The site on this target, a thiamin pyrophosphokinase thiamin-binding domain-containing protein from Candidatus Atribacteria bacterium 4572_76, posed a problem of mixed chemistry. Its strands offered largely hydrophobic side chains, while the adjoining loops interspersed greasy residues with charges and backbone groups. A nanobody (VHH) had to cover the nonpolar surface without leaving polar groups buried and unpaired.

Target sequence: MTAFIKEPGLEMGIIEREKIFFRKIGAGLSLIPLDEKVSGVTITGCKYSLEAGSLLRYKTRGISNIIEQEKAVITVENGLLSYVLNNDISSSTIPD

Starting nanobody: QVQLQESGGGLVQAGDSLRLSCTTSGSTSNIFLIGWFRQAPGEEREFGASIWIDGSTYYADSVKGRFTISRDNAKNTVYLQMNSLKAEDTAVYYCAAWGFSPYNPHDVVDYWGQGTQVTVSS

Co-folded model of the target and the binder:
């Protein structure tokens, strides 16, 4: 038993200004603010869109999204935003 | 359930070094991100440093070059090595972890430690 398991199909990183995902239809995408407030966030190509909105770290649960288009784009005007992309969702990707 | 325990805080002089530890316990297999945050009196809790499951690290500009985050998986411990400490580094330092929920594996949940005080006198 390991205390730390890396799941196949996970991609993780930081979005300082822009992140573009290609050919990820069906993947789960979670956004995690590292700064207290991340502003000017625009999300396209996903089930839940956002236009120049704000994400706050102290608000609860991470934002779960699903990529629905061949090109999905996340842009950020201010603040440090991180992401987790989960490609291993084919059998259990039903958002609430 | 994940529990985080910080240690290693204390009173030091400007220019000194200090190493903080964050020991994780409980159901840690779903954790993908561990980070250090800090909160000075009357201020918001700010990001300092992070380490990801793949070993990559990211730092706030205010600490880059002075602080180093590292991980010892055998001890379930993440370290924050703080060098060239300044009075403005005085804060309560919190360890935090993000992982997938055991109840809804596509949901992300966060866990926080109780914090450890670091005081840098000049």
């Amino acid at each position: 038993m390991t205390a730390f398991i890396k799941e196949p199909g996970l991609e993780m990183g930081i979005i300082e200004r822009e992140k573009i995902f290609f050919r990820k239809i069906g993947a789960g995408l979670s956004l995690i603010p590292l700064d207290e407030k991340v502003s000017g966030v625009t999300i396209t190509g996903c089930k839940y869109s956002l236009e120049a909105g704000s994400l706050l770290r102290y608000k609860t649960r991470g934002i779960s999204n699903i990529i629905e288009q061949e090109k999905a784009v996340i842009t950020v005007e201010n603040g440090l935003l991180s992401y987790v992309l989960n490609n291993d969702i084919s059998s259990s990707t039903i958002p609430d | 359930q994940v529990q985080l325990q910080e240690s290693g805080g204390g009173l030091v002089q400007a220019g000194d070094s200090l190493r903080l530890s964050c020991t994780t316990s409980g159901s840690t297999s779903n954790i993908f991100l561990i980070g250090w945050f800090r909160q000075a009196p009357g201020e918001e809790r700010e990001f300092g440093a992070s380490i990801w499951i793949d070993g990559s690290t990211y730092y706030a500009d205010s600490v880059k070059g002075r602080f180093t985050i590292s991980r010892d998986n055998a001890k379930n411990t993440v370290y924050l090595q703080m060098n060239s400490l300044k009075a403005e580094d005085t804060a309560v330092y919190y360890c935090a972890a993000w992982g997938f929920s055991p109840y809804n594996p596509h949901d992300v949940v966060d866990y926080w430690g109780q914090g450890t005080q670091v005081t840098v006198s000049s």

Numbering is sequential along each chain rather than following an antibody scheme. All structures and binding changes were computed, not measured.

In the starting model, binder F32, F47, W52, W98 and F100 rested on hydrophobic target residues, while binder T28 and R45 hydrogen-bonded to target A3 and R57. Each variant was built on the running best and compared with it.

## Variant 1: N30M+I53F

Owing to N30M+I53F, the complex was predicted to strengthen. In CDR1, N30 had made no steady contact, whereas M30 lay against target I5. In CDR2, F53 kept the isoleucine's contacts with target F4 and M12 and exchanged K6 for I5 and L10. Binder I31 also gained a backbone hydrogen bond with target I5. Fuller hydrophobic coverage probably helped, though neither substitution was tested alone. This became the running best.

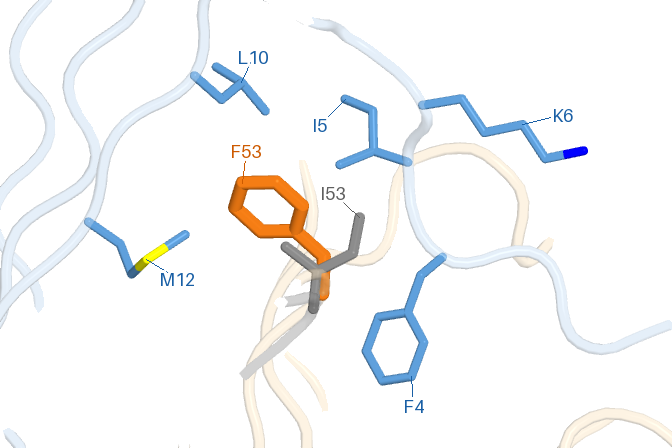
I53F beside target F4, I5, L10 and M12, with the old side chain gray, the new one orange and target residues blue. In every panel, a dashed line is a polar contact in that particular model; the text counts only contacts that most of the models share.

## Variant 2: I51L+F53L

For I51L+F53L, predicted binding was lower. CDR2 residue 51 lost its faint contact with target F4, and L53 no longer reached target L10. Binder M30 and I31 also let go of target I5, and binder W98 of target R57. Leucine may have filled this patch less completely than phenylalanine, but I51L could share the blame.

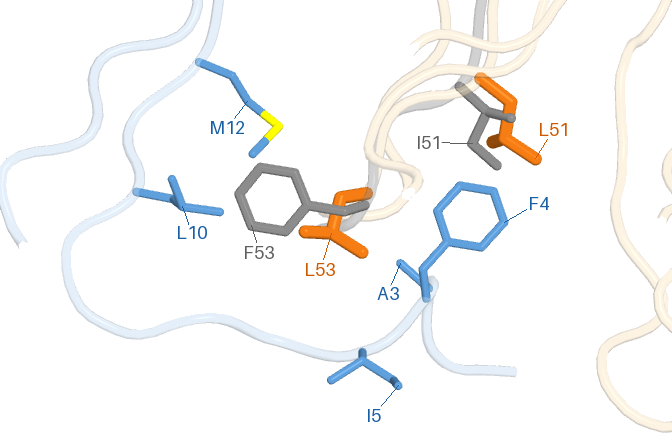
I51L+F53L near target F4, I5, L10 and M12.

## Variant 3: F53Y+P105L

F53Y+P105L registered a drop in predicted affinity. Y53 retained target I5, L10 and M12 but lost F4, while CDR3 residue 105 gave up a light touch on target I94. New contacts from binder F37 and W112 did not compensate. Either the added hydroxyl or the loss of proline's rigidity could have been responsible.

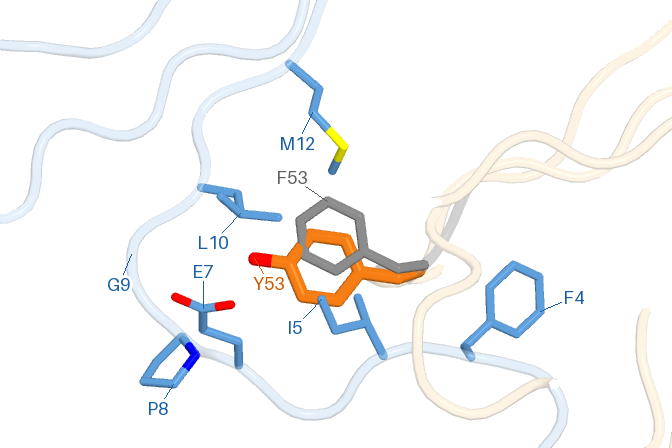
F53Y among target F4, I5, L10 and M12.

## Variant 4: F100M

With F100M, the binder's engagement with the target was expected to be severely impaired. The CDR3 phenylalanine had nestled against target I5, L10 and V84, whereas methionine only grazed I5 and N86. Because this substitution came alone, it suggested that hydrophobicity was not enough here: a broad, rigid ring served better than a flexible chain.

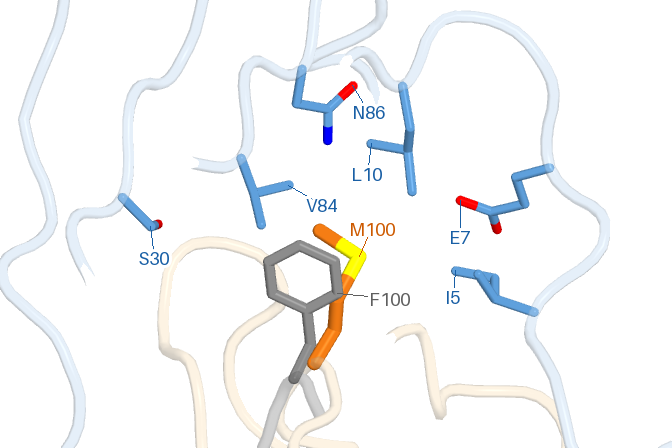
F100M near target I5, L10, V84 and N86.

## Variant 5: I31M+Y58V

When introduced into this binder, I31M+Y58V greatly impaired predicted binding. I31 in CDR1 had contacted target F4 and hydrogen-bonded to the target I5 backbone, while binder Y58 in CDR2 had covered target I14 and L80. The variant could not be placed reliably, so its contacts were unknown and the cause could not be assigned.

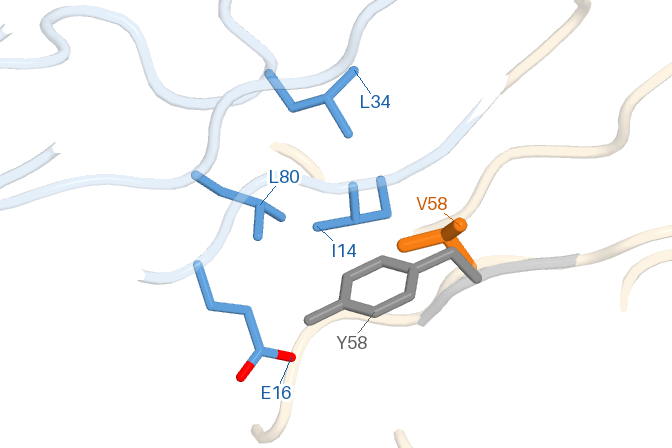
Y58V, laid onto the earlier design's pose, near target I14, L34 and L80.

## Variant 6: F32R

Predicted affinity after F32R stood far below that of the running best. This CDR1 ring had sat on target I32 and V84, and no dependable binding arrangement emerged with arginine. A likely reason was that these nonpolar strand residues offered a buried charge nothing to pair with.

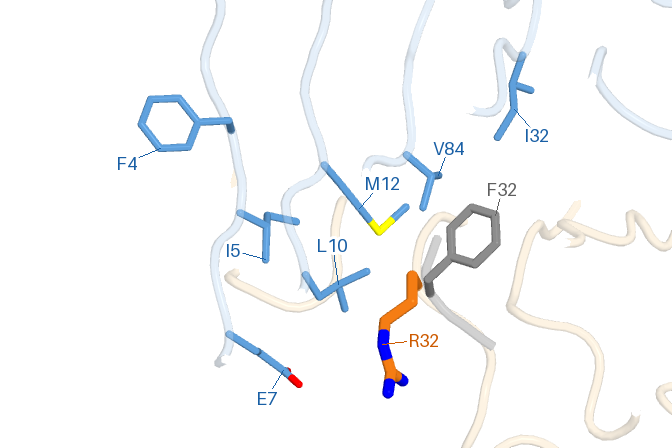
F32R near target L10, M12, I32 and V84.

## Variant 7: V108F

Owing to V108F, the modelled complex weakened sharply. The CDR3 valine had only brushed target S30 and I32, whereas phenylalanine pressed against both and against G62. Binder F32 gained target M12, but binder M30, I31 and F53 lost target I5, F4 and L10, respectively. The rigid ring may have bought local contact by unsettling the fit elsewhere.

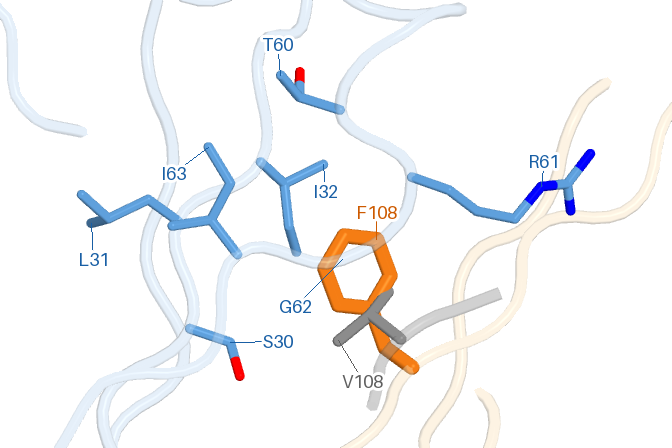
V108F beside target S30, I32 and G62.

## Variant 8: S29N

For S29N, predicted binding was about steady. The CDR1 serine had skimmed target F4 and I5, and asparagine did likewise while also brushing A3. Neither small polar side chain seemed to contribute much, and the running best kept serine.

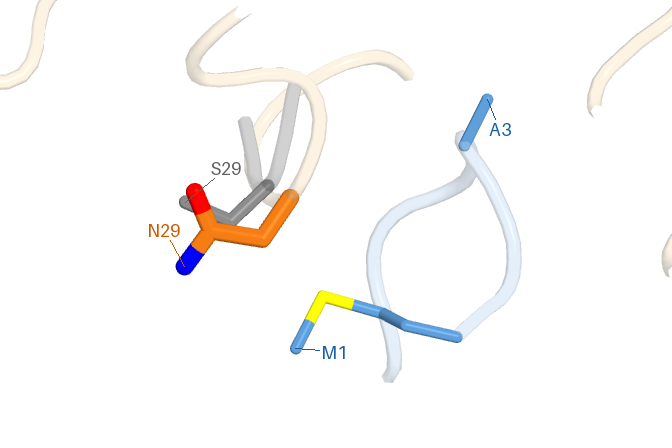
S29N near target M1 and A3.

## Variant 9: I31Y

I31Y came back with lower predicted affinity. Tyrosine still contacted target F4, but the backbone hydrogen bond to target I5 disappeared and the binder shifted. Binder M30 lost target I5, and binder I34 and F53 lost target F4, despite new contacts from binder F32, F37 and P102. The bulkier ring probably disturbed the alignment of CDR1 with the target's N-terminal segment.

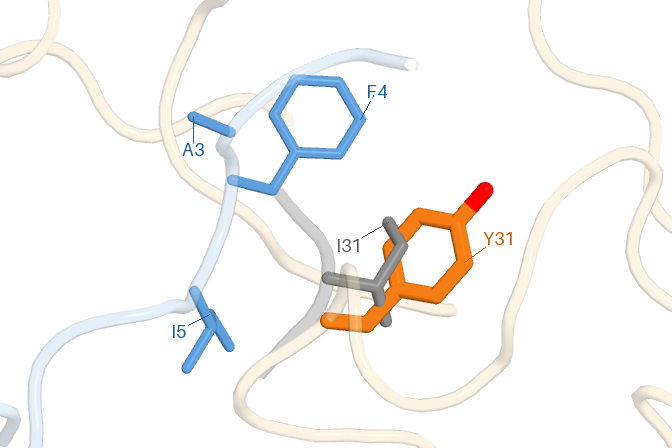
I31Y beside target A3, F4 and I5.

## Variant 10: I31V+L33P+D54E

On taking on I31V+L33P+D54E, the binder was expected to engage the target far less well. Besides I31's hold on target F4 and I5, the original residues had made only marginal contacts: L33 in CDR1 with target F4, I32 and L34, and D54 in CDR2 with target M12. The variant's placement was uncertain. Proline might have distorted the backbone, but its effect was not isolated.

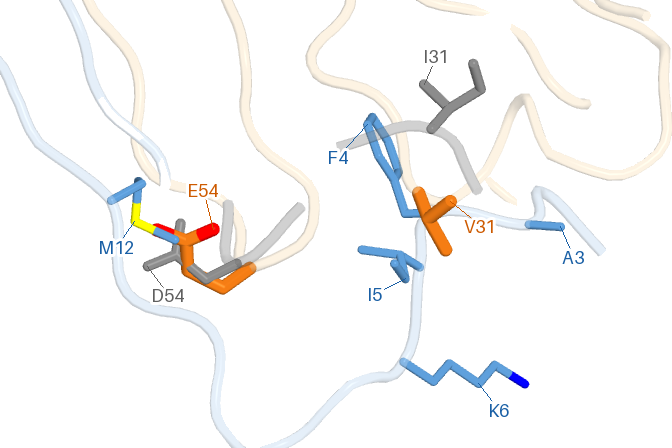
I31V and D54E, laid onto the earlier design's pose, near target F4, I5 and M12.

## Variant 11: F53G+W98L+D107E

Introducing F53G+W98L+D107E greatly reduced predicted binding. Glycine left only glancing contacts where F53 had covered target F4, I5, L10 and M12. In CDR3, L98 merely grazed target I32 and R57, which tryptophan had leaned on, and residue 107 lost a faint contact with target S64. Binder R45's hydrogen bond to target R57 also vanished. Stripping out aromatic surface plausibly outweighed the contacts gained by binder F32 and W52.

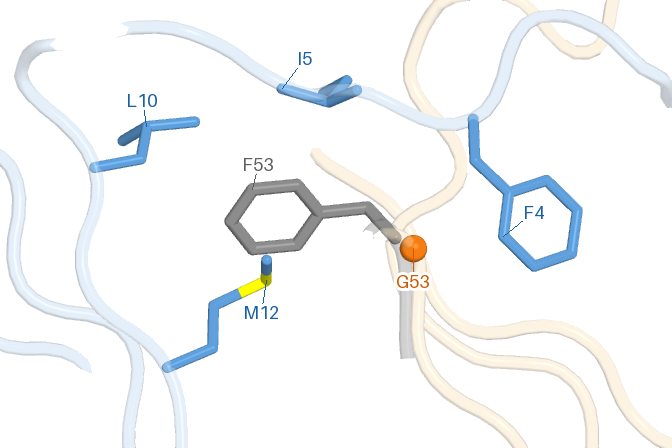
F53G near target F4, I5, L10 and M12.

## Variant 12: L33K+I34M

Computed affinity after L33K+I34M fell far below that of the running best. In CDR1, I34 had rested on target F4, and L33 had lain at the edge of target F4, I32 and L34. No trustworthy complex was obtained. Lysine's charge may have been unwelcome in such nonpolar surroundings, although I34M could also have mattered.

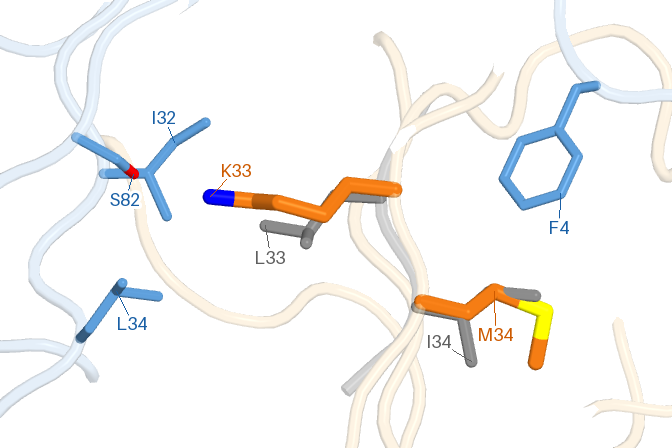
L33K+I34M, laid onto the earlier design's pose, near target F4, I32 and L34.

## Variant 13: D110Q

Owing to D110Q, the complex was predicted to grow stronger. The CDR3 aspartate had made no lasting contact, whereas glutamine hydrogen-bonded to the backbone of target R57. Glutamine is longer and, unlike a carboxylate, can donate a hydrogen bond, which probably explained the gain. This variant became the running best.

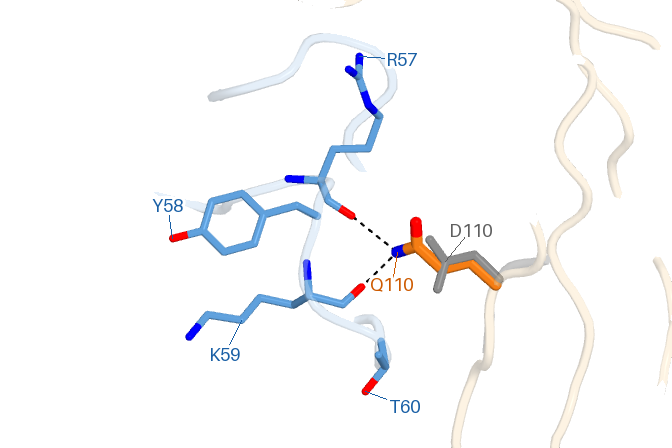
D110Q beside target R57, Y58, K59 and T60.

## Variant 14: L33T+I34L

For L33T+I34L, predicted binding was much lower. The binder had previously met target F4 through I34 and, lightly, L33; now it could not be positioned with any certainty. No charge had been added, so altered shape or CDR1 conformation might have been responsible, but the contacts offered no explanation.

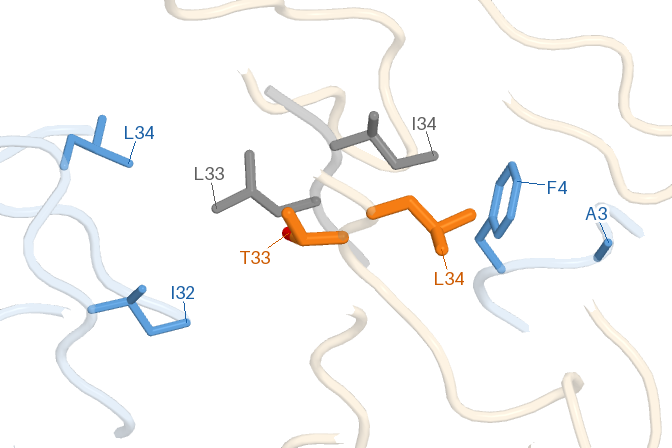
L33T+I34L near target F4, I32 and L34.

## Variant 15: Y58I+Q110E

Y58I+Q110E showed a large fall in predicted affinity. Binder residue 58 kept target I14 but traded M12 for L34. E110 lost the hydrogen bond to the target R57 backbone and only brushed target R57 and Y58. That fitted a need for a donor at 110, even near a positive arginine, though losing the tyrosine ring may also have been costly.

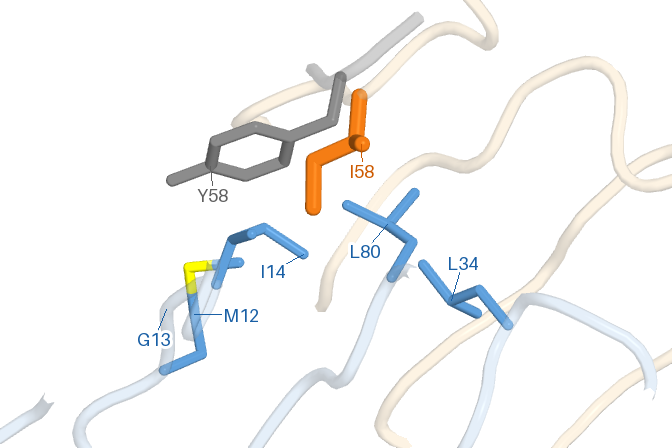
Y58I near target M12, I14, L34 and L80.

## Variant 16: L33M+V108R+V109L

With L33M+V108R+V109L, engagement with the target was expected to be enhanced. V108 had contacted only target I32. R108 kept that contact, added target S30 and I63, and hydrogen-bonded to S30 and, backbone to backbone, to T60. M33 remained peripheral, and L109 made no steady contact.

Binder F100, P105 and D107 gained target I94, P95 and R61, respectively, while binder M30, W52 and F100 lost target I5, V84 and L10. Unlike the phenylalanine tried at 108, arginine offered a flexible stem and a polar tip, which may have suited this mixed surface. The gain could not be credited to it alone, and all three substitutions entered the running best.

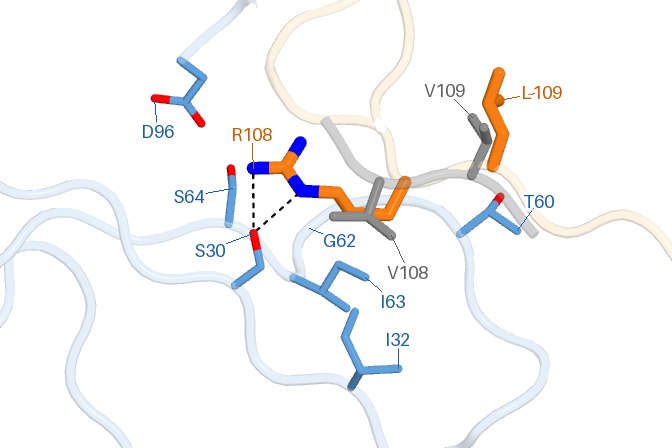
V108R+V109L near target S30, I32, T60 and I63.

## Variant 17: I34Y

When introduced into the binder, I34Y had little effect on predicted binding. Tyrosine preserved the contact with target F4 and hydrogen-bonded to the target A3 backbone. Binder R71 also gained target A3, while binder R108 lost packing against target S30. These changes may have cancelled out, and isoleucine was retained.

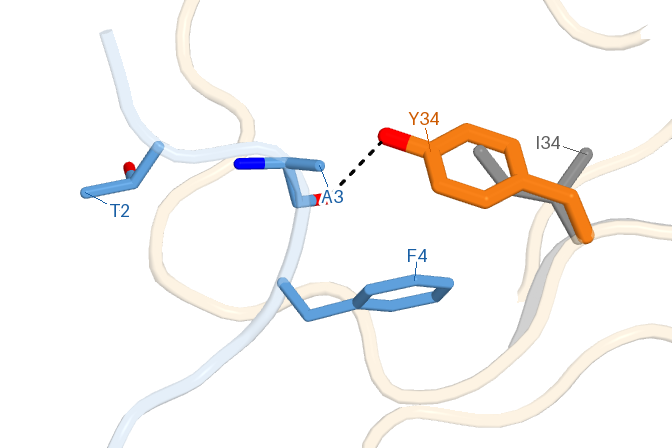
I34Y beside target T2, A3 and F4.

## Variant 18: F32H+Y58E

Predicted affinity after F32H+Y58E lay far below that of the running best. Binder F32 had covered target I32 and V84, and binder Y58 had covered target I14. The variant yielded no reliable arrangement. Both substitutions increased polarity opposite hydrophobic residues, a plausible cause, though their effects could not be separated.

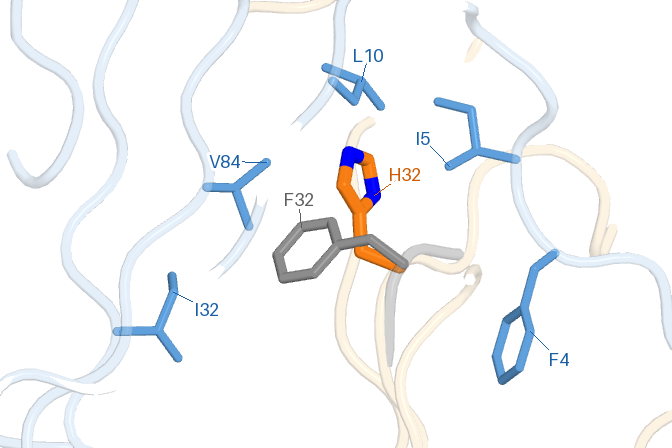
F32H, laid onto the earlier design's pose, near target L10, I32 and V84.

## What the predictions favored

The overall best was variant 16, carrying N30M+L33M+I53F+V108R+V109L+D110Q. Its predicted binding was far better than the starting design's, and its interface was modelled with confidence.

Final sequence: QVQLQESGGGLVQAGDSLRLSCTTSGSTSMIFMIGWFRQAPGEEREFGASIWFDGSTYYADSVKGRFTISRDNAKNTVYLQMNSLKAEDTAVYYCAAWGFSPYNPHDRLQYWGQGTQVTVSS

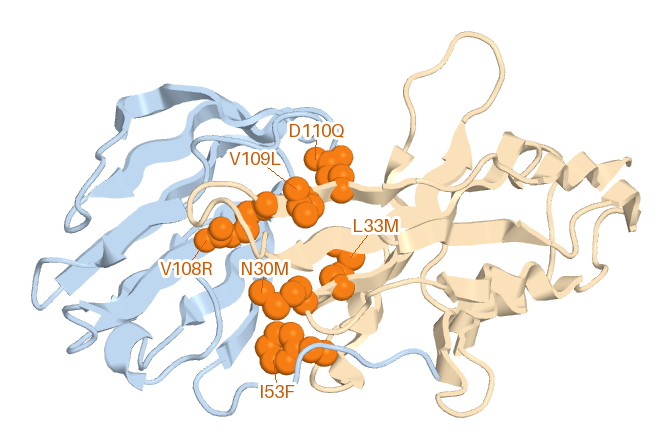
The final complex, with the target pale blue, the binder pale orange and side chains that differ from the start as orange spheres.

The predictions favored aromatic coverage of the target's hydrophobic surface: binder F32 on target I32 and V84, F53 across target F4, I5, L10 and M12, and F100 against target I5 and I94. Single substitutions supported the phenylalanines at 32 and 100. Evidence for binder F53, Y58 and W98 came only from combined changes, and binder F47 and W52 went untested. Binder I31 was preferred to tyrosine beside target F4, with its backbone bonded to target I5, whereas binder position 34 accepted either side chain.

Around this core, the predictions favored polar side chains able to hydrogen-bond: binder Q110 to the target R57 backbone and, less certainly, binder R108 to target S30. They disfavored a charge at binder position 32, methionine at 100, and rings at 31 or 108, where added bulk came with lost contacts along the target's N-terminal segment.